Side-chain edits in a minibinder against UPF0262 protein PHZ_c2197

The binder covered a mostly helical surface of UPF0262 protein PHZ_c2197 from Phenylobacterium zucineum. On one side, a target helix presented an isoleucine and a phenylalanine among glutamines and charged residues. On the other, further helices offered tyrosines, isoleucines and arginines. All structures and binding outcomes described here were predicted by computation, and none was measured in an assay.

Target sequence: MADDARQKHRLQSVELDEESLAAVSRDQEQERQIAIFDLLEDNYFAPEGAEHGPYDLRMGLVENRLVLDVRGPGYERRHILSLSPFRGLIRDYFMICESYYQAIRNSTPAQIEALDMGRRGLHNEASELLQTRLKGKIETDLDTARRLFTLICALHWRG

Starting binder sequence, 79 residues: SIFEFVKQAGNIRELFIFHPHTPFILFKAYLEMNGISVDEIFDGNGKPVSEEIFRETYRKFRENFDEFYEEFEKKYKKQ

Predicted structure:
């Protein structure tokens, strides 16, 4: 069932604040663009106090903080979120993603499945934490939080 | 190679949720198999040459993923 709230409250654009982000390779920028597209394709994003969207989001990193600048009809607000609780989860997710790709080449199907389950578990844990940390600022469904976490990881990509 | 990243991919939605690298790799393979240069989609900095062309092309990739993946897998297993 498509919810009226879901149609009213959606992101229509995401822009990265490149002045606040580390320089990235051409491939990493392409990955970021794909992650942005995937987020925008289907999302629920409801800022506290906003009557309706669609919304434009500008994302940046300042020190160890995520800055979310949200603009919509009659709405403009900056949200700041500490990434300290996510640091270990982001690192562990990158490590298990690398292990997964190595396992595709060199491991049994059972080992690959176990790593994929671990990868999904870490991602889900981080996504649920993100959804919780956004309470009172921006309401999302879990799939949107998952997409946002994937994009946050893409912002930390270091090659 | 690209095949090495795809062998255990689930459905495309779960793939795109759980690993940011995999959609990029698969999309580049899709472009190659359809005779589309990466430079027609992305500029030298990795930004879309045209937002509209990128979105249309990427959406077609996602919509046709099962057919693409079947053909991709056949080419990878070519001996």
């Amino acid at each position: 069932m498509a919810d009226d709230a879901r149609q009213k409250h959606r992101l229509q654009s995401v822009e990265l604040d490149e002045e606040s982000l580390a320089a990235v390779s051409r491939d990493q920028e392409q990955e970021r663009q794909i992650a942005i597209f995937d987020l925008l394709e289907d999302n629920y994003f409801a800022p506290e106090g906003a009557e309706h969207g669609p919304y434009d989001l500008r994302m940046g990193l300042v020190e160890n903080r995520l800055v979310l600048d949200v603009r919509g009809p009659g709405y403009e607000r900056r949200h700041i979120l500490s990434l300290s609780p996510f640091r270990g989860l982001i690192r562990d997710y990158f490590m298990i993603c690398e292990s997964y790709y190595q396992a595709i080449r060199n491991s049994t199907p059972a080992q690959i499945e176990a790593l994929d389950m671990g990868r999904r578990g870490l991602h889900n844990e981080a996504s649920e934490l993100l959804q919780t940390r956004l309470k009172g600022k921006i309401e999302t469904d879990l799939d949107t939080a998952r997409r946002l976490f994937t994009l946050i990881c893409a912002l930390h990509w270091r090659g | 190679s690209i095949f090495e990243f795809v062998k255990q991919a689930g459905n495309i939605r779960e793939l795109f949720i759980f690993h940011p690298h995999t959609p990029f790799i698969l999309f580049k393979a899709y472009l190659e198999m359809n005779g589309i240069s990466v430079d027609e989609i992305f500029d030298g900095n990795g930004k879309p040459v045209s937002e509209e062309i990128f979105r249309e092309t990427y959406r077609k990739f996602r919509e046709n993923f099962d057919e693409f993946y079947e053909e991709f897998e056949k080419k990878y297993k070519k001996q």

Each candidate was made from the best design so far, the incumbent, and compared with it. Edits always refer to binder residues, and they were carried forward only when a candidate became the incumbent.

The first candidate combined Gly44Asn and Tyr58Val. Gly44, in a loop, grazed target Arg26, while Tyr58, in helix 4, lay against target Ile34 and Phe37 and hydrogen-bonded to Asp38. The pair was predicted to improve binding, and this candidate became the incumbent. Asn44 still only grazed the target. Val58 kept the Phe37 contact, and binder Phe16 now reached target Ile34. A smaller residue at 58 may have let its neighbours settle closer, although the two edits' contributions could not be separated.

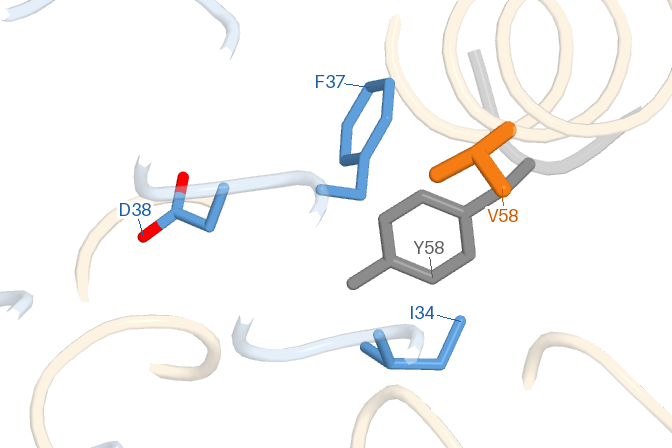
Tyr58Val is shown with the old side chain in gray, the new one in orange, and target Ile34, Phe37 and Asp38 in blue. These views use one predicted model apiece and draw its polar contacts as dashes; some don't hold up in repeat predictions, and the text doesn't count them.

Phe54Ser replaced a helix 4 ring that rested on target Gln33, Ile34 and Phe37. Predicted affinity was probably lower, and the incumbent stayed. Serine touched only Phe37, and binder Arg59 lost its salt bridge to target Glu41. A small polar side chain seemed a poor cover for this largely hydrophobic patch.

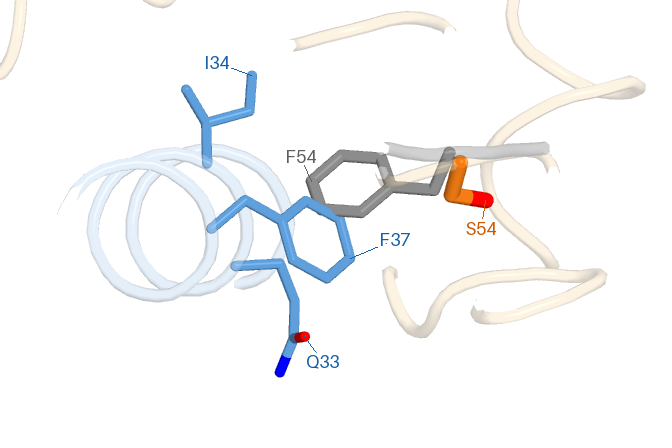
Phe54Ser is shown with target Gln33, Ile34 and Phe37.

The next candidate carried Phe27Asn and Arg59Asn. Phe27, in helix 3, touched target Ile34, while Arg59, in helix 4, lay along target Phe37 and formed a salt bridge with Glu41. The candidate was predicted to bind far worse. It could not be placed reliably on the target, so its contacts were unknown. Giving up a hydrophobic ring and a charge together plausibly removed too much support.

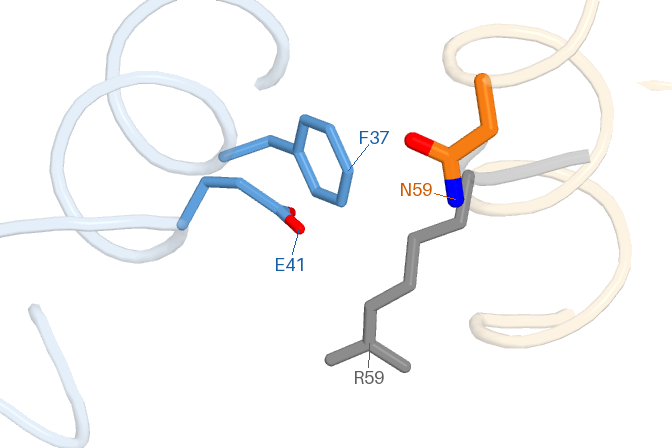
Arg59Asn is shown with target Phe37 and Glu41.

Phe18Leu came with Phe24Asn. Phe18, in helix 2, contacted target Arg120 and His123 and made backbone hydrogen bonds to Tyr93 and Arg119. Phe24, in helix 3, covered target Asp27, Gln30, Glu31 and Ile34. Together the edits were predicted to be severely damaging. The binder shifted, bringing Leu18 to target Cys97, Glu98 and Trp157, while Asn24 hydrogen-bonded to target Glu31. Binder Glu14 lost its salt bridge to target Arg120. The shift suggested that the original fit had been undermined, without showing which edit was responsible.

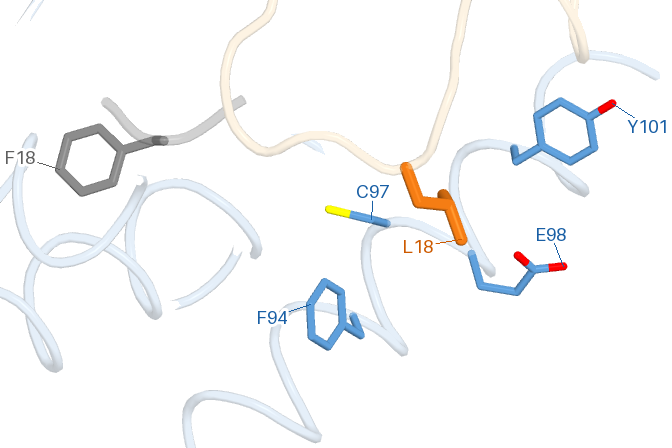
Phe18Leu is shown with target Phe94, Cys97, Glu98 and Tyr101, with the old binder laid onto the new pose.

Arg59His changed only the arginine that contacted target Phe37 and paired with Glu41. It was predicted to impair binding. Histidine scarcely reached either residue, and binder Arg55 also lost its salt bridge to Glu41. Being shorter and mostly uncharged, histidine probably could not both lie along the ring and meet the carboxylate.

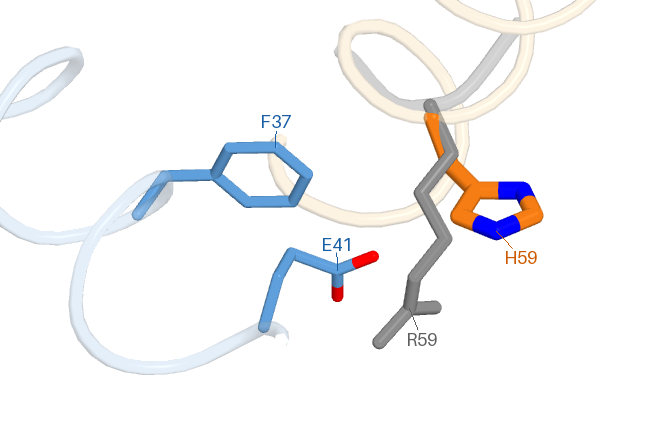
Arg59His is shown with target Phe37 and Glu41.

Another candidate joined Phe5Leu to Val58Tyr. Phe5, in helix 1, sat against target Tyr100, Tyr101 and Ile104, and Val58 against target Phe37. Predicted affinity was much lower. Leu5 retained only Tyr101. Tyr58 recovered its hydrogen bond to target Asp38, but binder Phe16 lost contact with target Ile34 and Asp38. Thinner packing at 5 and crowding at 58 could each have contributed.

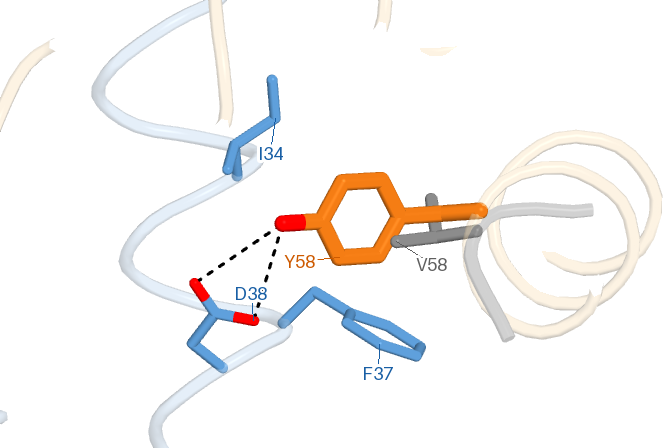
Val58Tyr is shown with target Ile34, Phe37 and Asp38.

Phe16Tyr and Asp39Gln were tried together. Phe16, in helix 2, touched target Ile34 and Asp38, and Asp39, in a loop, formed a salt bridge with target Arg26. The combination was predicted to impair binding greatly. Tyr16 kept the same partners, whereas Gln39 made no lasting contact with the target. The lost charge pair was the more visible explanation, although a cost from the added hydroxyl could not be excluded.

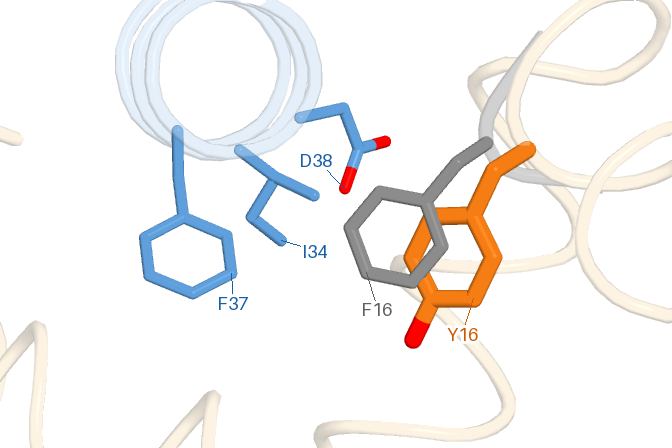
Phe16Tyr is shown with target Ile34, Phe37 and Asp38.

Pro48Glu altered a loop residue that leaned on target Gln33. This candidate was predicted to bind much worse, and no dependable bound arrangement emerged. Proline restricts the backbone, so it may have held the loop in a useful shape that a flexible, charged glutamate could not maintain.

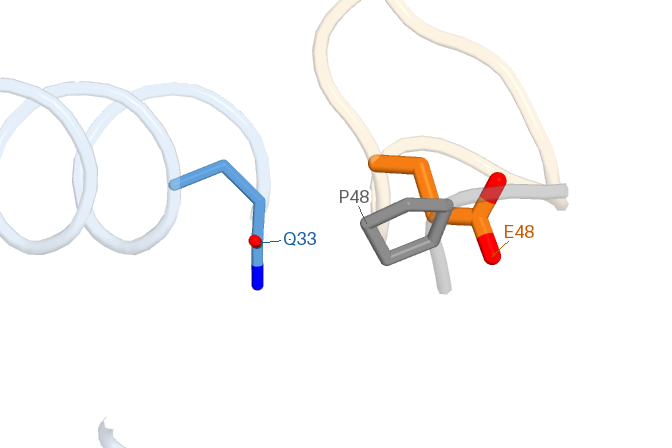
Pro48Glu is shown with target Gln33.

His19Ala was then paired with Val58Tyr. His19, in the loop after helix 2, touched target Tyr100 and hydrogen-bonded to Arg119, while Val58 touched target Phe37. The pair was predicted to be highly damaging. Ala19 only brushed the target. Tyr58 contacted target Ile34 and Phe37, and binder Phe16 again lost target Ile34 and Asp38. That recurrence suggested competition for space between Tyr58 and Phe16, but removing the histidine may have mattered as much.

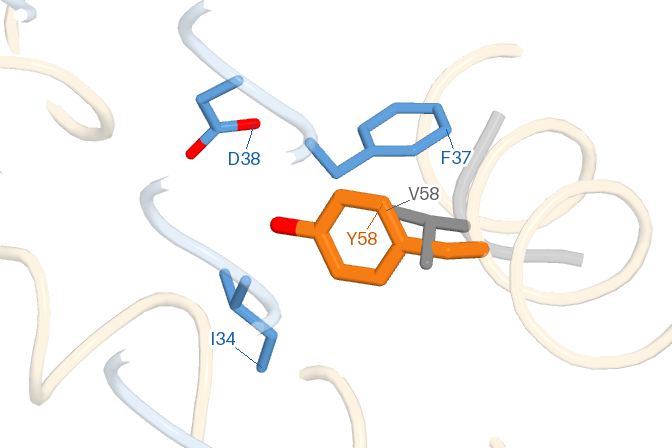
Val58Tyr is shown beside target Ile34, Phe37 and Asp38.

Glu14Asp and Phe18Ile both fell in helix 2. Glu14 formed a salt bridge with target Arg120, and Phe18 lay against target Arg120 and His123, with backbone bonds to Tyr93 and Arg119. Predicted affinity was lower. Asp14 had no stable partner, and Ile18 touched only Arg119. Aspartate kept the charge but apparently lacked the reach, and branched isoleucine may have been a poor substitute for a flat ring.

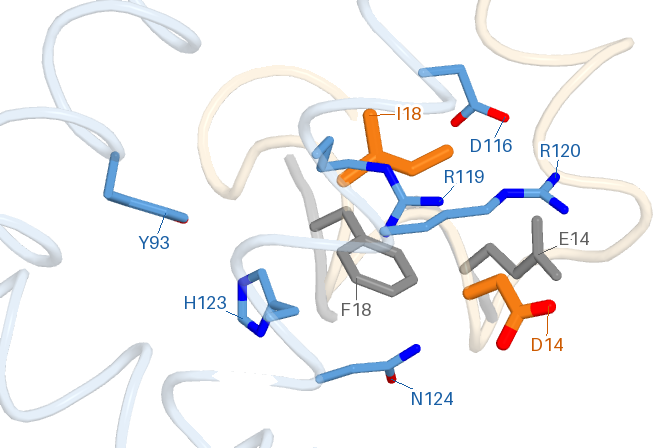
Phe18Ile and Glu14Asp are shown with target Tyr93, Asp116, Arg119, Arg120, His123 and Asn124.

Phe42Tyr added a hydroxyl to a loop residue that rested on target Gln30 and made a backbone hydrogen bond to Arg26. The edit was predicted to be advantageous and gave a new incumbent. Tyr42 preserved both contacts and added a hydrogen bond to the backbone of Gln30. Binder Phe16 also gained target Phe37, and binder Val58 gained target Ile34. The hydroxyl probably helped by finding a polar partner without sacrificing the ring's packing.

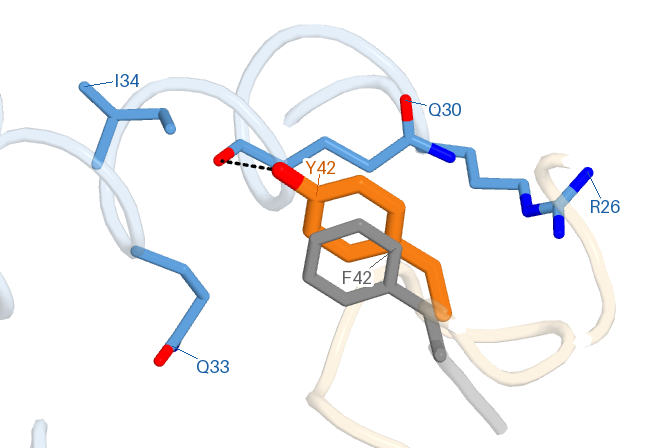
Phe42Tyr is shown with target Arg26, Gln30, Gln33 and Ile34.

Phe18Leu was next tried alone. In this incumbent, the ring touched target Arg120, His123 and Asn124, and the backbone bonded to Tyr93 and Arg119. The candidate was predicted to bind worse. Leucine kept only the Arg120 contact and the Tyr93 bond. Hydrophobicity alone seemed insufficient here, perhaps because a broad aromatic face was needed to span these residues.

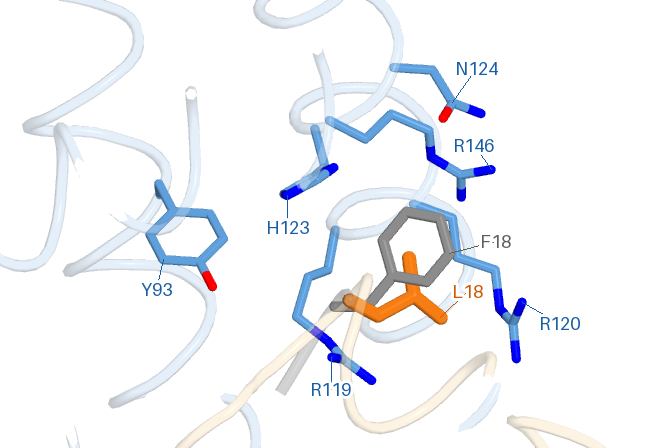
Phe18Leu is shown with target Tyr93, Arg119, Arg120, His123, Asn124 and Arg146.

Arg55Tyr replaced a helix 4 residue that touched target Phe37 and formed a salt bridge with Glu41. It was predicted to be tolerated, with binding about unchanged, and the incumbent remained. Tyrosine lay against target Phe37 and Leu40. The extra hydrophobic contact may have offset the lost charge pair.

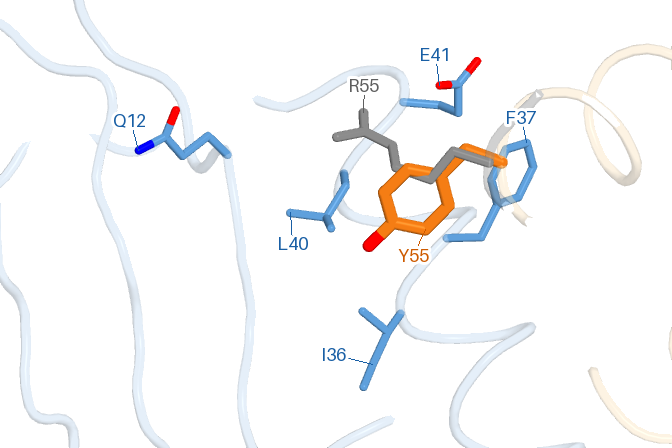
Arg55Tyr is shown with target Gln12, Ile36, Phe37, Leu40 and Glu41.

His21Arg changed a residue early in helix 3 that hydrogen-bonded to target Glu31 through both backbone and side chain. Predicted affinity was far lower. Arginine still touched Glu31 but lost those bonds, extending to target Tyr101 and Trp157 and forming a salt bridge with Glu98. Binder Glu14 meanwhile lost target Arg120. The longer side chain appeared to win its new partners at the expense of the surrounding fit.

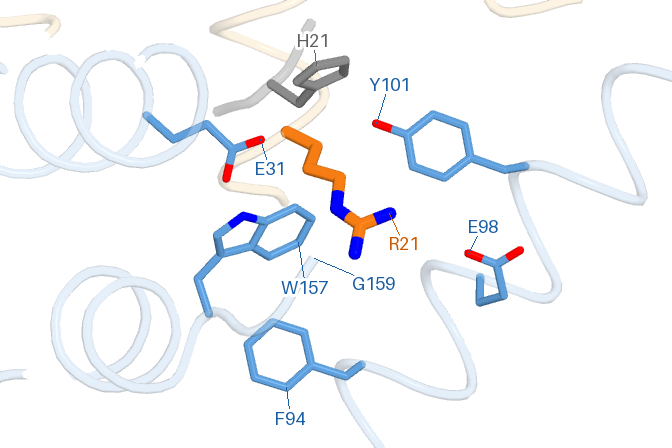
His21Arg is shown with target Glu31, Phe94, Glu98, Tyr101, Trp157 and Gly159.

Gly46Asp put a side chain on a loop residue that only skimmed target Arg26, Glu29, Gln30 and Gln33. The edit was predicted to impair binding severely. Asp46 gained a salt bridge to Arg26 and a hydrogen bond to Gln30, which did not explain the outcome. It also lay against the like-charged Glu29, and binder Ile17 and Phe18 lost backbone bonds to target Thr150 and Tyr93, respectively. The loop may have depended on glycine's small size or backbone freedom.

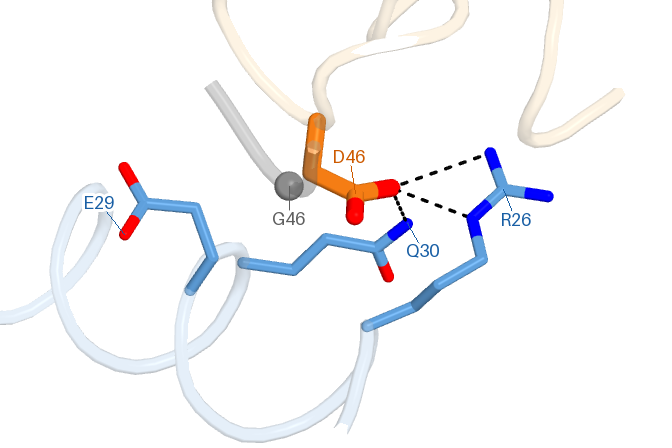
Gly46Asp is shown with target Arg26, Glu29 and Gln30.

Val58Met lengthened the helix 4 side chain that now touched target Ile34 and Phe37. Predicted affinity was essentially the same, so valine stayed. Methionine contacted the same residues, suggesting that a flexible hydrophobic chain could adapt to this space without adding much.

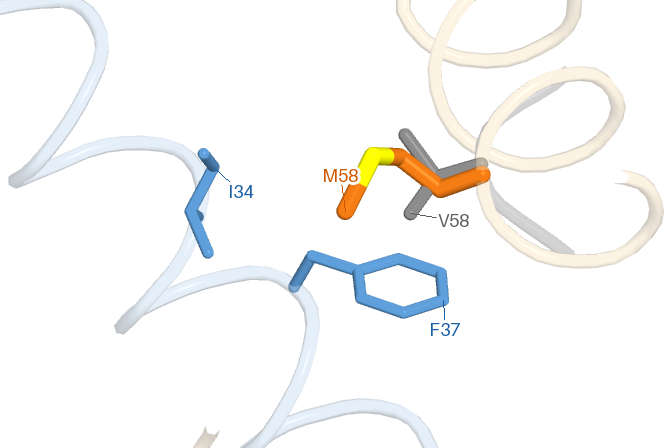
Val58Met is shown with target Ile34 and Phe37.

Phe24Asn, this time alone, replaced the helix 3 ring lying over target Asp27, Gln30, Glu31 and Ile34. The candidate was predicted to bind better and became the incumbent. Asn24 hydrogen-bonded to both the side chain and backbone of Asp27 while keeping the other contacts. An amide probably suited this mostly polar patch better than a ring did. Its earlier pairing with Phe18Leu had therefore been a poor guide to its effect alone.

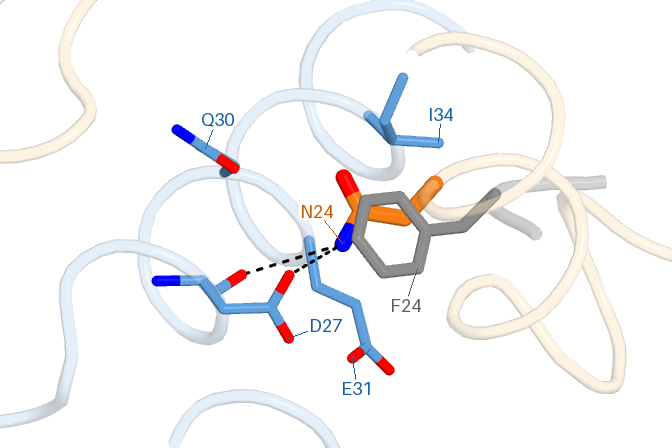
Phe24Asn is shown with target Asp27, Gln30, Glu31 and Ile34.

Asn24Leu exchanged that amide, bonded to target Asp27, for a nonpolar side chain of similar size. It was predicted to be damaging. Leucine still touched target Gln30, Glu31 and Ile34 but made no bonds to Asp27. With both phenylalanine and leucine behind asparagine, hydrogen bonding seemed a better explanation for the preference than size.

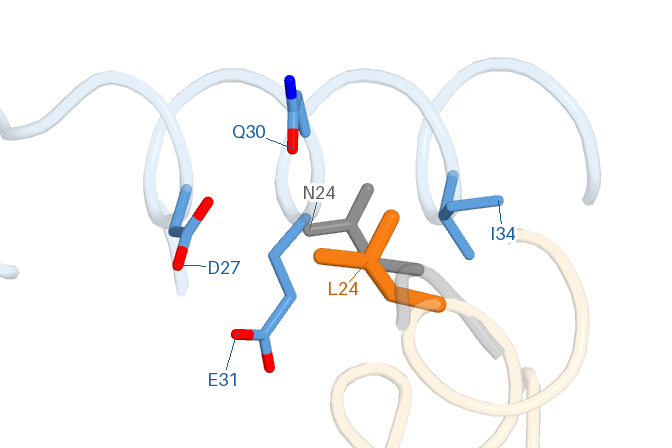
Asn24Leu is shown with target Asp27, Gln30, Glu31 and Ile34.

Pro48His replaced the loop proline resting on target Gln33. The candidate was predicted to bind worse. Histidine hydrogen-bonded to Gln33, but in helix 1, binder Glu4 and Phe5 lost contact with target Ile104. As with glutamate, the loss of proline's backbone constraint may have altered how the binder sat.

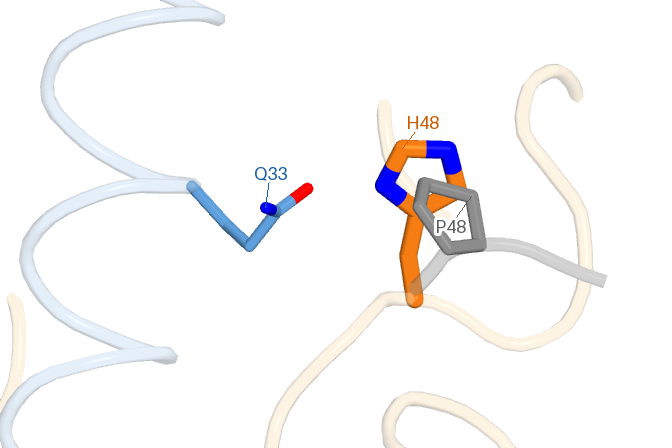
Pro48His is shown with target Gln33.

The best design overall was the incumbent carrying Phe24Asn, Phe42Tyr, Gly44Asn and Tyr58Val. It was predicted to bind far better than the start, and its interface was modelled with confidence.

Final binder sequence: SIFEFVKQAGNIRELFIFHPHTPNILFKAYLEMNGISVDEIYDNNGKPVSEEIFRETVRKFRENFDEFYEEFEKKYKKQ

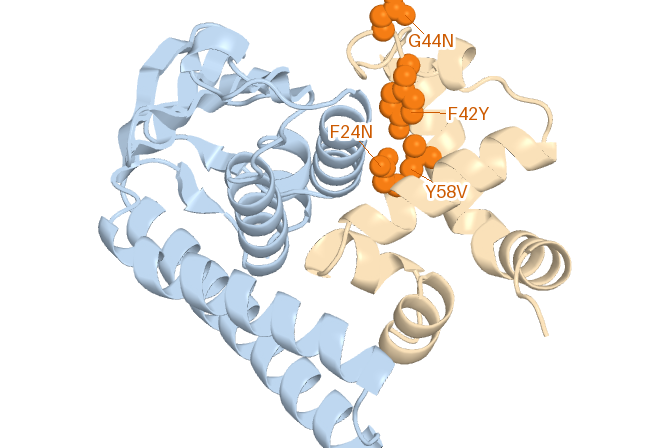
The whole final complex is shown with the target in pale blue, the binder in pale orange, and the side chains that differ from the start as orange spheres.

Overall, the predictions favored hydrophobic cover over target Ile34 and Phe37, supplied by binder Phe16, Phe27, Phe54 and valine or methionine at 58. Designs with tyrosine at 58 fared worse, though that change was never isolated. Around this patch, they favored matched polar groups: binder Asn24 with target Asp27, His21 with target Glu31, and Arg59 with target Glu41. Position 55 accepted arginine or tyrosine. Tyrosine was preferred at 42, although its added hydrogen bond did not persist in the final model.

On the other side of the site, the predictions favored an aromatic binder Phe18 against target Arg120 and His123. Evidence from combined edits more tentatively supported keeping binder Phe5 and His19 near the target's tyrosines, Glu14 paired with target Arg120 and, back in the loop, Asp39 paired with target Arg26. The predictions argued against shrinking binder Phe18 or, probably, Phe54, against shortening Arg59 or lengthening His21, and against replacing the loop's Gly46 or Pro48, even when the replacement offered a new hydrogen bond or salt bridge.